User: How does a binder cover a mostly greasy patch, spanning a helix and neighboring strands, while satisfying the polar groups at its rim? My target is a bacterial alpha/beta fold hydrolase, possibly just one domain, and my binder is an 84-residue minibinder.

Target: MDVLRTPDERFDNLPDYPFPPSYAVVETRGVPPVRMHYVDAGPADGPVVVLLHGQPTWSFMYRNVIRALVDSGMRVIAPDNVGYGRSDKLVDATTYTFRRHIDWTRSLIDGLGLREATLVVQDWGGPIGLSVLPPP

Starting binder: MSPPIVVIRVDANSNVEILYRAPEDLEEPTVEEVRDEDGRTIKRPRIGDAVVDVRPNTVAPVTYKTKDGEEVLVIFIGRFSASQ

Predicted starting complex, target first:
């Protein structure tokens, strides 16, 4: 299974997106481990907000939301789904399934140790987020 | 094209400040007065048909539909600003 990685310089000089990249290796059954990008911005002890983008976007869509939340004292986690933004891309588009997006997002959230977070979702991000961070 | 989003800070007196709005012609929030379970009058922010009970140090995401049927993501932030 072929994996592509967008060169870092393609993300230079993005407007209003000053966030240094963070990466996690994420897994799902039947796919080799891949690198998933996320923004982790704001005070480490702030209330956690997870922002899940929809198709065909990536965490860039949230750049001004991230700024507003961070300026208000929140810690913001904004991942790019596998196949989008700064995350690894799978060459075979039939590889992307709803279950695999759930597995990858869960792998990221668990690796960060996030237990209590406010979930902000758009489009495809809703079903993925509710599968990973269900309401109490 | 970015989806429509509004980010709003709510202070201790339930006054609202728009921190981000795109597109800029999206509906502005208002404040309504209601009574709580103890009979006290409280103020709650409203945008469209969405009314939100926002607490300090919390984030309350909601959606509403415009007259044209477009869904708007609204993020209320209940953080209090304090001068030290």
């Amino acid at each position: 299974m072929d994996v592509l990685r967008t060169p870092d310089e393609r993300f230079d000089n993005l407007p209003d997106y000053p966030f240094p990249p963070s990466y996690a290796v994420v897994e799902t059954r039947g796919v080799p481990p891949v690198r998933m990008h996320y923004v982790d911005a704001g005070p480490a002890d702030g209330p956690v907000v997870v922002l899940l983008h929809g198709q065909p976007t990536w965490s860039f869509m949230y750049r001004n939301v991230i700024r507003a939340l961070v300026d208000s004292g929140m810690r913001v986690i904004a991942p790019d789904n596998v196949g989008y933004g700064r995350s690894d891309k799978l060459v075979d588009a039939t590889t992307y399934t709803f279950r695999r997006h759930i597995d990858w997002t869960r792998s990221l959230i668990d690796g960060l140790g996030l237990r209590e977070a406010t979930l902000v979702v758009q489009d495809w991000g809703g079903p993925i987020g509710l599968s990973v961070l269900p309401p109490p | 094209m970015s989806p429509p989003i509004v980010v709003i800070r709510v202070d201790a007196n339930s006054n609202v400040e728009i921190l981000y709005r795109a597109p800029e012609d999206l509906e502005e929030p208002t404040v309504e007065e209601v009574r709580d379970e103890d009979g006290r009058t409280i103020k709650r922010p409203r945008i469209g048909d969405a009314v939100v009970d926002v607490r300090p140090n919390t984030v309350a995401p909601v959606t509403y539909k415009t007259k044209d049927g477009e869904e708007v993501l609204v993020i209320f932030i209940g953080r209090f600003s304090a001068s030290q």

Advisor: In general, it needs nonpolar side chains that fit the surface and hydrogen-bond partners for the polar groups it buries. All structures here, and the binding outcomes drawn from them, are computed rather than measured. Each mutant is built on and compared with the current lead, initially your starting binder.

User: On the binder's strand 2, Leu19 touches target Ala68 and Tyr20 touches target Asn64. What is the expected effect of L19F with Y20R?

Advisor: They are expected to diminish binding greatly. No reliable bound arrangement emerges. Phenylalanine may crowd the target helix, or arginine may replace the tyrosine ring poorly.

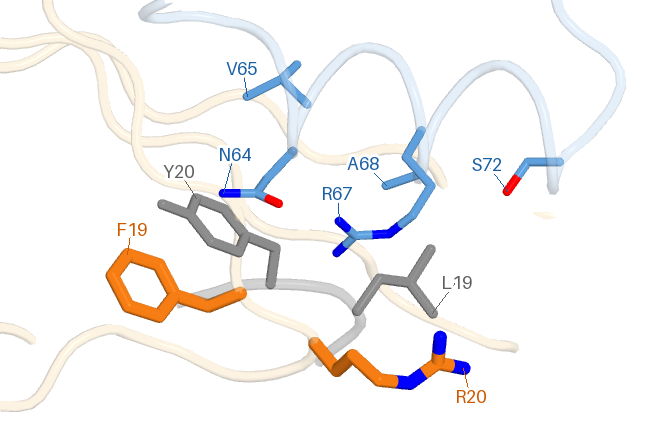
L19F and Y20R overlaid on the earlier pose near target Asn64 and Ala68, with old side chains gray, new ones orange and target residues blue. These views use one predicted model apiece and draw its polar contacts as dashes; the description keeps to bonds found in a majority of the models.

User: Tyr20 meets target Asn64, while Ile75 on strand 7 rests against target Val65 and Val120. Is Y20W with I75M likely to gain or lose affinity?

Advisor: It is predicted to lose a great deal, and the binder's placement becomes uncertain. Flexible methionine may fit between the valines less well than branched isoleucine, though the bulky tryptophan could also be responsible.

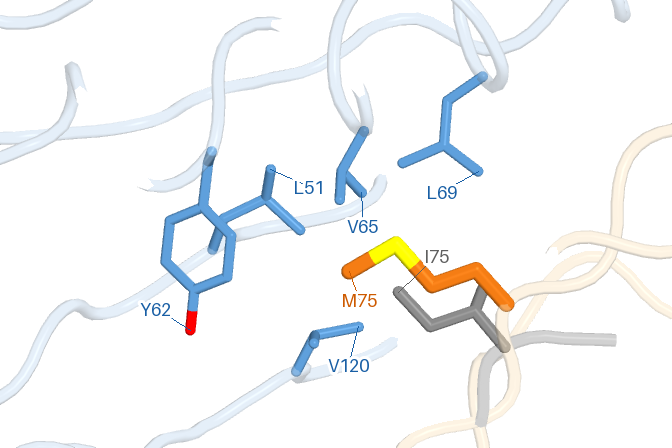
I75M overlaid on the earlier pose, with target Val65, Leu69 and Val120.

User: Ile77 on strand 7 contacts target Leu69 and Ser72. Does I77F, together with Y20L beside target Asn64, reduce binding?

Advisor: Yes, predicted binding falls sharply. Both positions keep their partners and Phe77 adds target Met74, but binder Pro3, Leu19 and Val59 lose target Met61, Ala68 and Leu69, respectively. The larger ring may prop the surfaces apart.

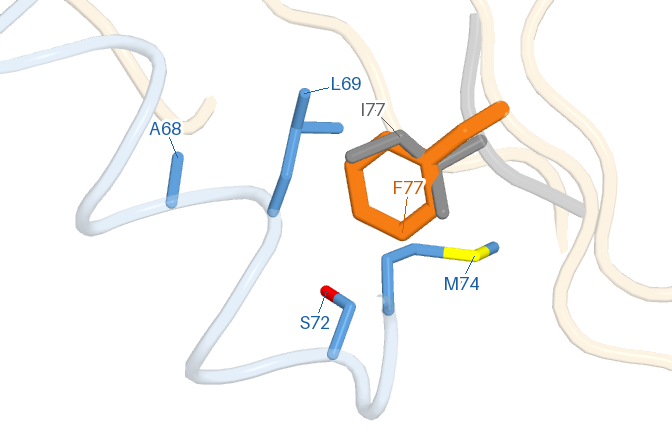
I77F with target Leu69, Ser72 and Met74.

User: Binder loop residue Arg79 lies against target Ser72 and hydrogen-bonds to its backbone. Would R79Q, with I77Y next to target Leu69 and Ser72, strengthen the grip?

Advisor: No, the modelled grip is much weaker, with no dependable pose. A ring at binder position 77 may again be too large, although the glutamine's share is unknown.

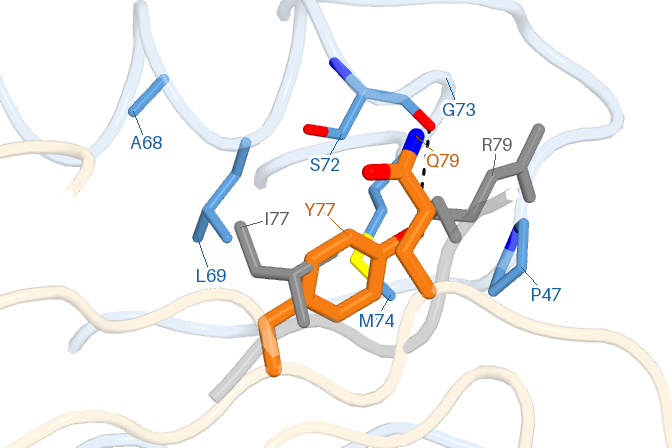
I77Y and R79Q with target Leu69, Ser72 and Met74.

User: Return to Tyr20, on target Asn64, and Ile75, on target Val65 and Val120. Indicate whether Y20W with I75F raises, lowers or preserves binding.

Advisor: It lowers predicted binding severely, leaving no trustworthy contacts to inspect. Two enlarged side chains may overfill the interface. Both mutants containing Y20W also alter position 75, so neither isolates the cause.

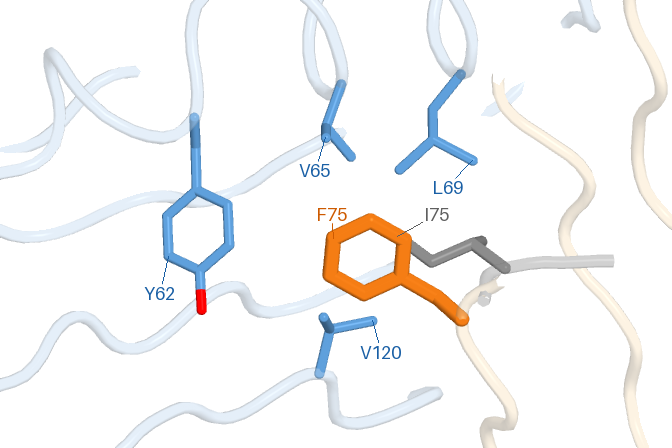
I75F with target Tyr62, Val65, Leu69 and Val120.

User: Leu73 on strand 7 touches target Val120, and Arg79 bonds to target Ser72. With L73P and R79N, would the complex be more or less stable?

Advisor: Far less stable in the prediction, which settles on no clear arrangement. Proline lacks a backbone NH and may disrupt the strand, while asparagine may be too short to reach Ser72.

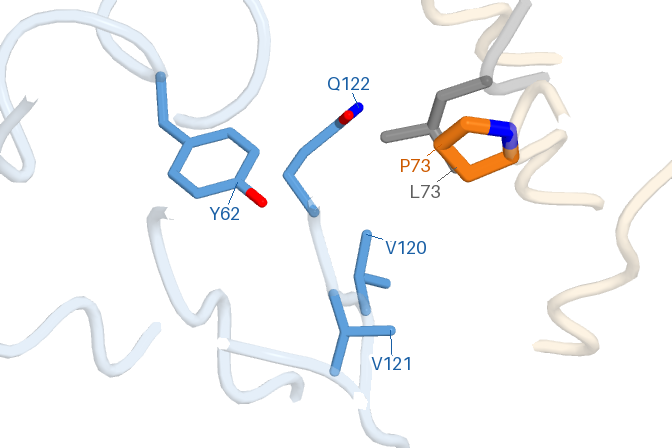
L73P with target Val120, Val121 and Gln122.

User: Val59 on strand 6 nestles among target Val49, Leu69, Met74 and Thr118. What should I expect from V59I, plus R79I at the contact with target Ser72?

Advisor: Expect diminished binding. Ile59 loses Leu69, and Ile79 only grazes Ser72 and Met74. An isoleucine side chain cannot supply arginine's hydrogen bond, which plausibly explains part of the loss.

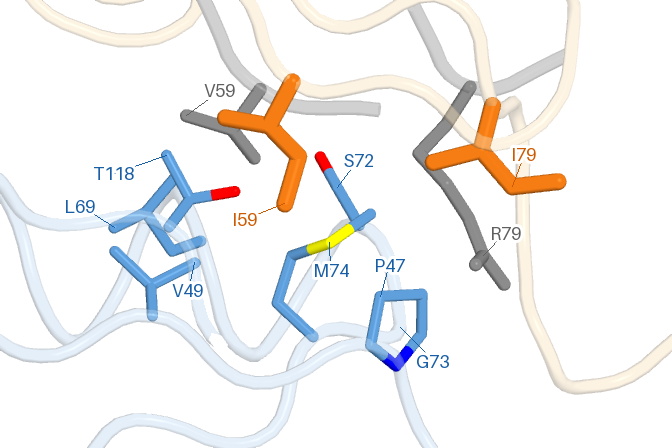
V59I and R79I with target Val49, Ser72, Met74 and Thr118.

User: Lys43 on strand 4 has no steady target contact, and Ile77 sits against target Leu69 and Ser72. Assess whether K43L with I77V gains or loses affinity.

Advisor: It is predicted to gain affinity, and becomes the current lead. Leu43 still has no steady partner, and Val77 lightly brushes target Leu69, Ser72 and Met74. Binder Thr58 gains a hydrogen bond to target Thr118, while binder Val59, Pro61 and Leu73 ease away from target Leu69, Thr118 and Val120, respectively. The smaller valine may let the binder settle differently, but either mutation could contribute.

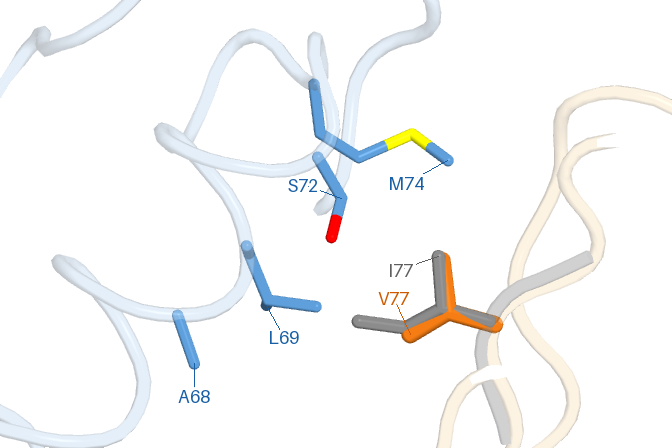
I77V with target Leu69, Ser72 and Met74.

User: Ile5 on strand 1 contacts target Tyr62 and Val65, while Thr66 on strand 6 has no regular partner. Does I5T with T66D reduce binding?

Advisor: Yes, computed binding drops. Thr5 keeps Val65 but loses Tyr62, and binder Thr58 loses its bond to the target. A smaller, more polar residue probably covers the aromatic ring less well, though the new aspartate may matter too.

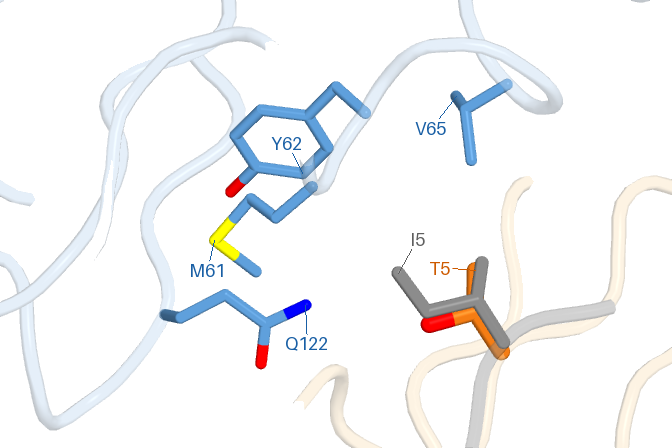
I5T with target Tyr62 and Val65.

User: Leu73 now skims target Val120, Val121 and Gln122, as Val77 does target Leu69, Ser72 and Met74. Would L73V with V77M tighten the grip?

Advisor: No, the predicted grip weakens greatly. Met77 presses more closely on its three partners, and Val73 skims only the valines. Binder Pro61 regains target Thr118 as Thr58 loses its bond there. This fits the idea that extra bulk at position 77 unseats the binder.

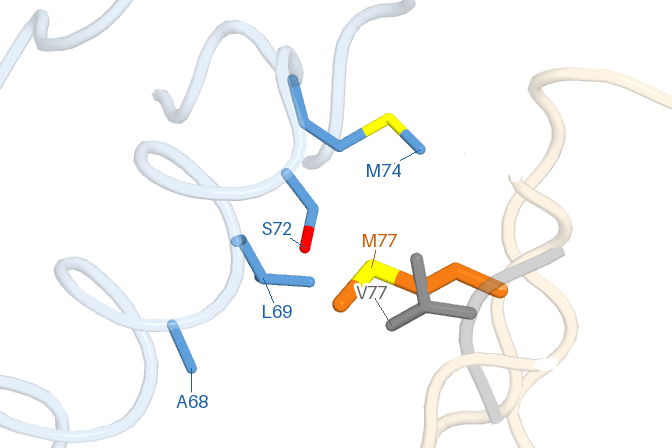
V77M with target Leu69, Ser72 and Met74.

User: Thr58 on strand 6 hydrogen-bonds to target Thr118, and binder loop residue Glu28 makes no lasting contact. Does E28P with T58S raise, lower or preserve binding?

Advisor: It lowers modelled binding. Ser58 loses the bond and just brushes target Met74. Threonine's methyl group may help orient the residue, or proline may strain the loop.

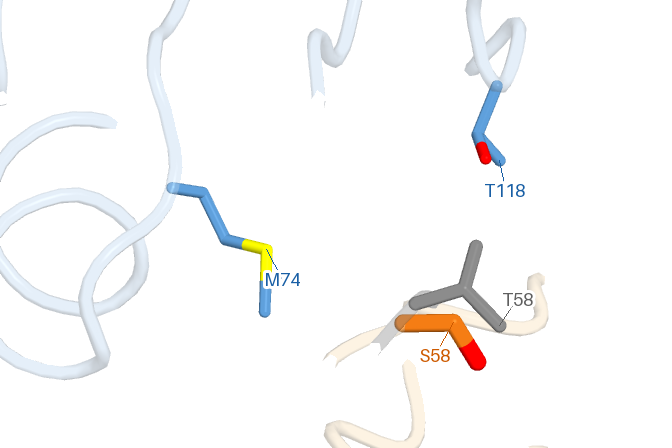
T58S with target Met74 and Thr118.

User: In the current lead, Ile75 rests on target Val120, and Leu73 grazes target Val120 through Gln122. Would L73E with I75L make the complex more or less stable?

Advisor: Much less stable, as modelled. Leu75 keeps Val120, but Glu73 only brushes Gln122. Binder Pro61 shifts from target Val120 to Thr118, and the Thr58 bond disappears. A charge beside this nonpolar strand is plausibly costly, and leucine's different branching may add to that.

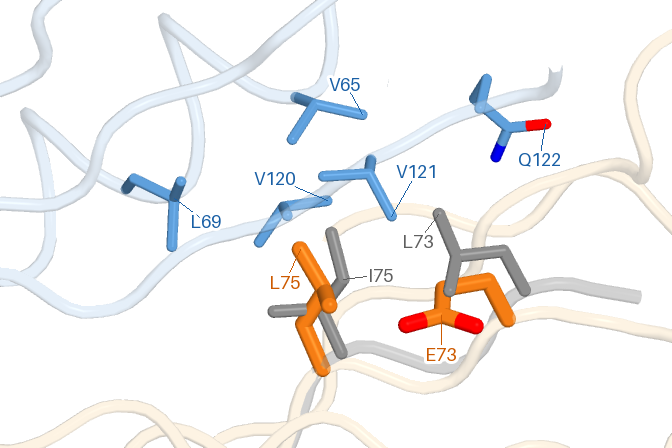
I75L and L73E with target Val65, Val120 and Gln122.

User: Val59 contacts target Val49, Met74 and Thr118, and Ile75 covers target Val120. What is the expected effect of V59T with I75S?

Advisor: Binding is expected to diminish drastically, and no convincing pose remains. Both mutations put hydroxyls into greasy surroundings, where they would probably shed water without finding new partners.

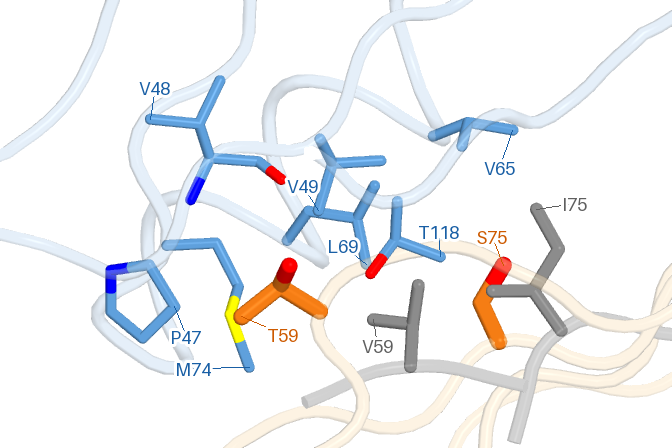
V59T and I75S overlaid on the earlier pose, with target Val49, Val65, Met74 and Thr118.

User: Binder loop residue Ser2 lightly touches target Met61 and Gln122, and Ile5 lies on target Tyr62 and Val65. Is S2K with I5K likely to gain or lose affinity?

Advisor: A large loss is predicted. Lys5 keeps both partners and Lys2 still grazes Met61, so the contacts explain little. Partly burying a charge at position 5 may be the cost.

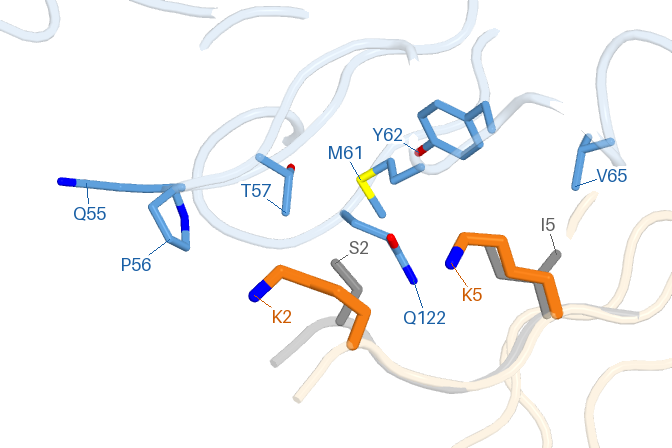
I5K and S2K with target Met61, Tyr62, Val65 and Gln122.

User: Val59 sits among target Val49, Met74 and Thr118, and Arg79 bonds to target Ser72. Does V59I with R79M reduce binding?

Advisor: Yes, the predicted reduction is large. Ile59 keeps those neighbors, but Met79 scarcely reaches Ser72, and the hydrogen bonds from binder positions 58 and 79 are gone. Those losses may be the reason, although V59I is never tested alone.

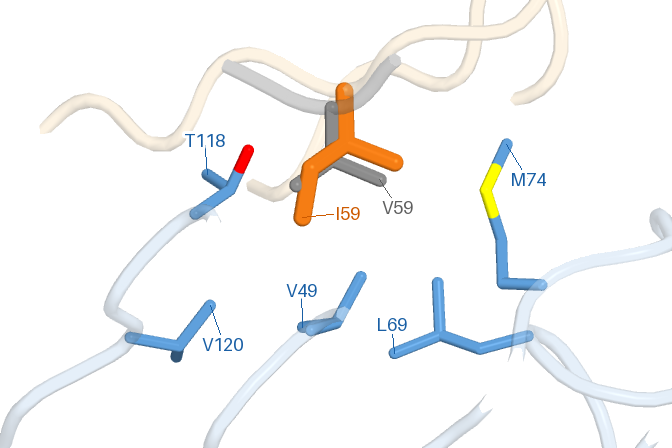
V59I with target Val49, Met74 and Thr118.

User: Pro61 on strand 6 leans on target Val120, while Leu73 skims target Val120 through Gln122. Would P61T with L73Y strengthen the hold?

Advisor: No, the computed hold is far weaker. Thr61 makes only glancing contact with Val120, as Tyr73 does with Val121, and the Thr58 bond is lost. Proline's compact nonpolar ring may suit this spot better, or tyrosine may fit poorly.

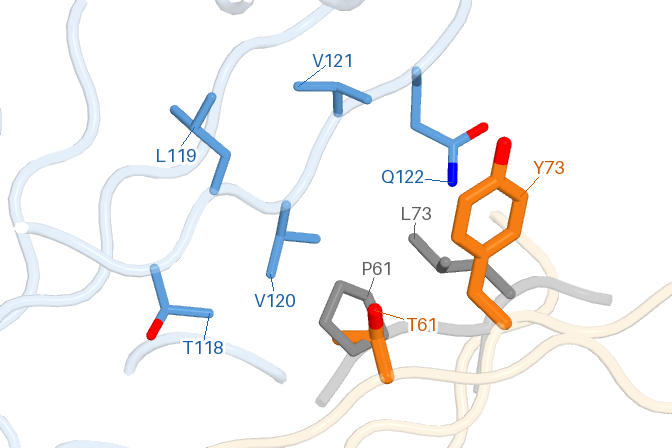
P61T and L73Y with target Thr118, Val120 and Val121.

User: Take Leu73 again, at the edge of target Val120, and Arg79, bonded to target Ser72. Indicate whether L73A with R79Q raises, lowers or preserves binding.

Advisor: It lowers predicted binding greatly. Gln79 keeps the Ser72 bond, but Ala73 has no steady contact, binder Pro61 trades target Val120 for Thr118, and the Thr58 bond goes. Leucine may support the surrounding packing, or arginine may offer more than its hydrogen bond.

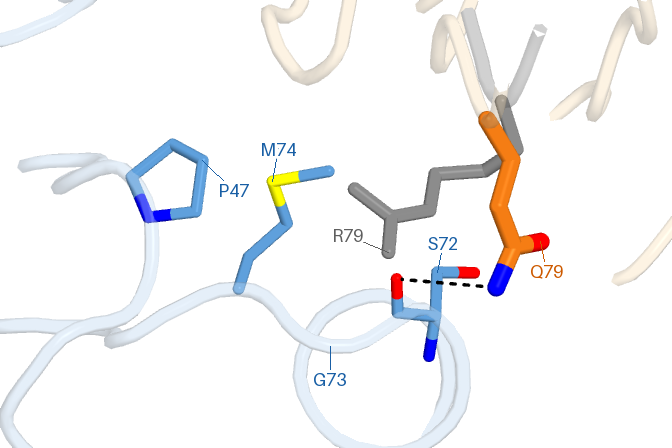
R79Q with target Ser72, Gly73 and Met74.

User: In the binder's loops, Pro3 rests against target Gln122 and Asp25 has no consistent partner. With P3I and D25K, would the complex be more or less stable?

Advisor: More stable, by prediction, so this mutant becomes the current lead. Ile3 forms a backbone hydrogen bond to Gln122, while Lys25 makes no steady contact. Replacing proline frees a backbone NH, which could explain the bond, though D25K may also help.

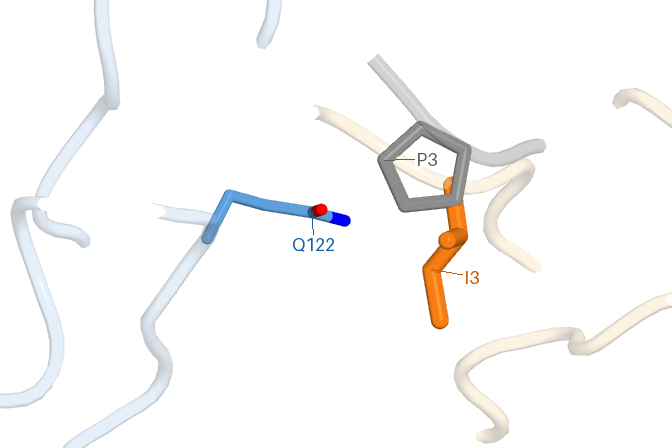
P3I with target Gln122.

User: The binder's Met1 makes a backbone hydrogen bond to target Asp123, and Val7 on strand 1 touches target Val65 and Ala68. What effect is expected from M1H with V7W?

Advisor: They are expected to diminish binding greatly, and the binder can no longer be placed reliably. Tryptophan is probably too large for valine's seat against the helix, but histidine's effect cannot be separated.

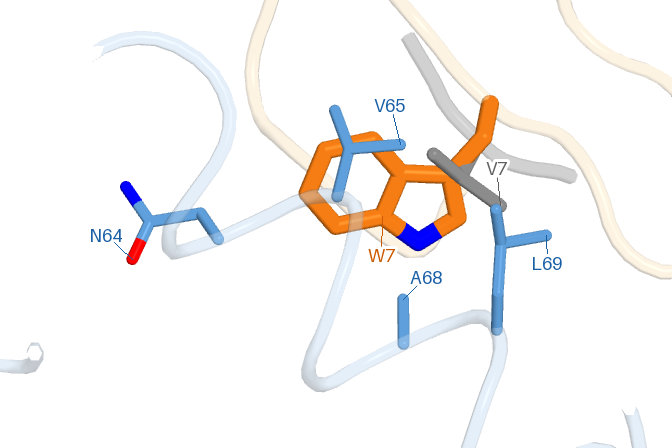
V7W with target Asn64, Val65, Ala68 and Leu69.

User: Which design comes out best overall?

Advisor: The current lead, carrying P3I, D25K, K43L and I77V. Its interface is confidently modelled, and it is predicted to bind far better than the starting binder.

Final binder: MSIPIVVIRVDANSNVEILYRAPEKLEEPTVEEVRDEDGRTILRPRIGDAVVDVRPNTVAPVTYKTKDGEEVLVIFVGRFSASQ

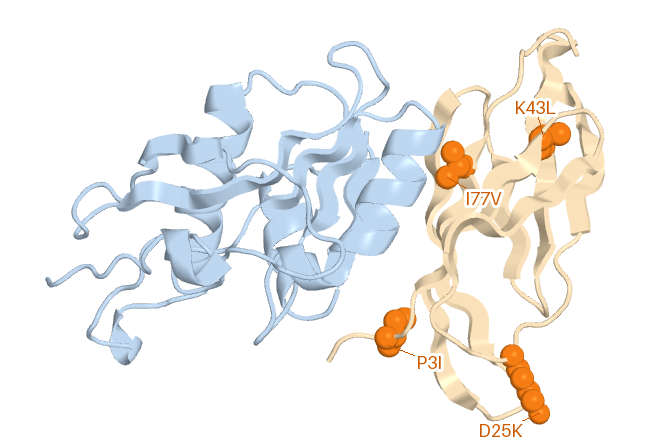
The final complex, with the target pale blue, the binder pale orange and side chains that differ from the start as orange spheres.

User: What does this target want from a binder?

Advisor: The predictions favor a center of modest-sized nonpolar side chains. Binder Ile5, Val7 and Leu19 cover the target helix at Tyr62, Val65 and Ala68, with binder Tyr20 alongside on target Asn64 and Val65. Binder Val59 fits among target Val49, Met74 and Thr118, while binder Pro61 and Ile75 cover target Val120.

At the rim, they favor backbone hydrogen bonds from binder Met1 and Ile3 to target Asp123 and Gln122, and binder Arg79 reaching the backbone of target Ser72. They also favor a small valine at binder position 77 and keeping Thr58 and Leu73.

They disfavor added bulk at binder positions 7, 75 and 77, polar or charged residues at 5, 59, 61, 73 and 75, and replacing Tyr20 or Arg79. Because the mutations come in pairs, each single-position preference remains an inference.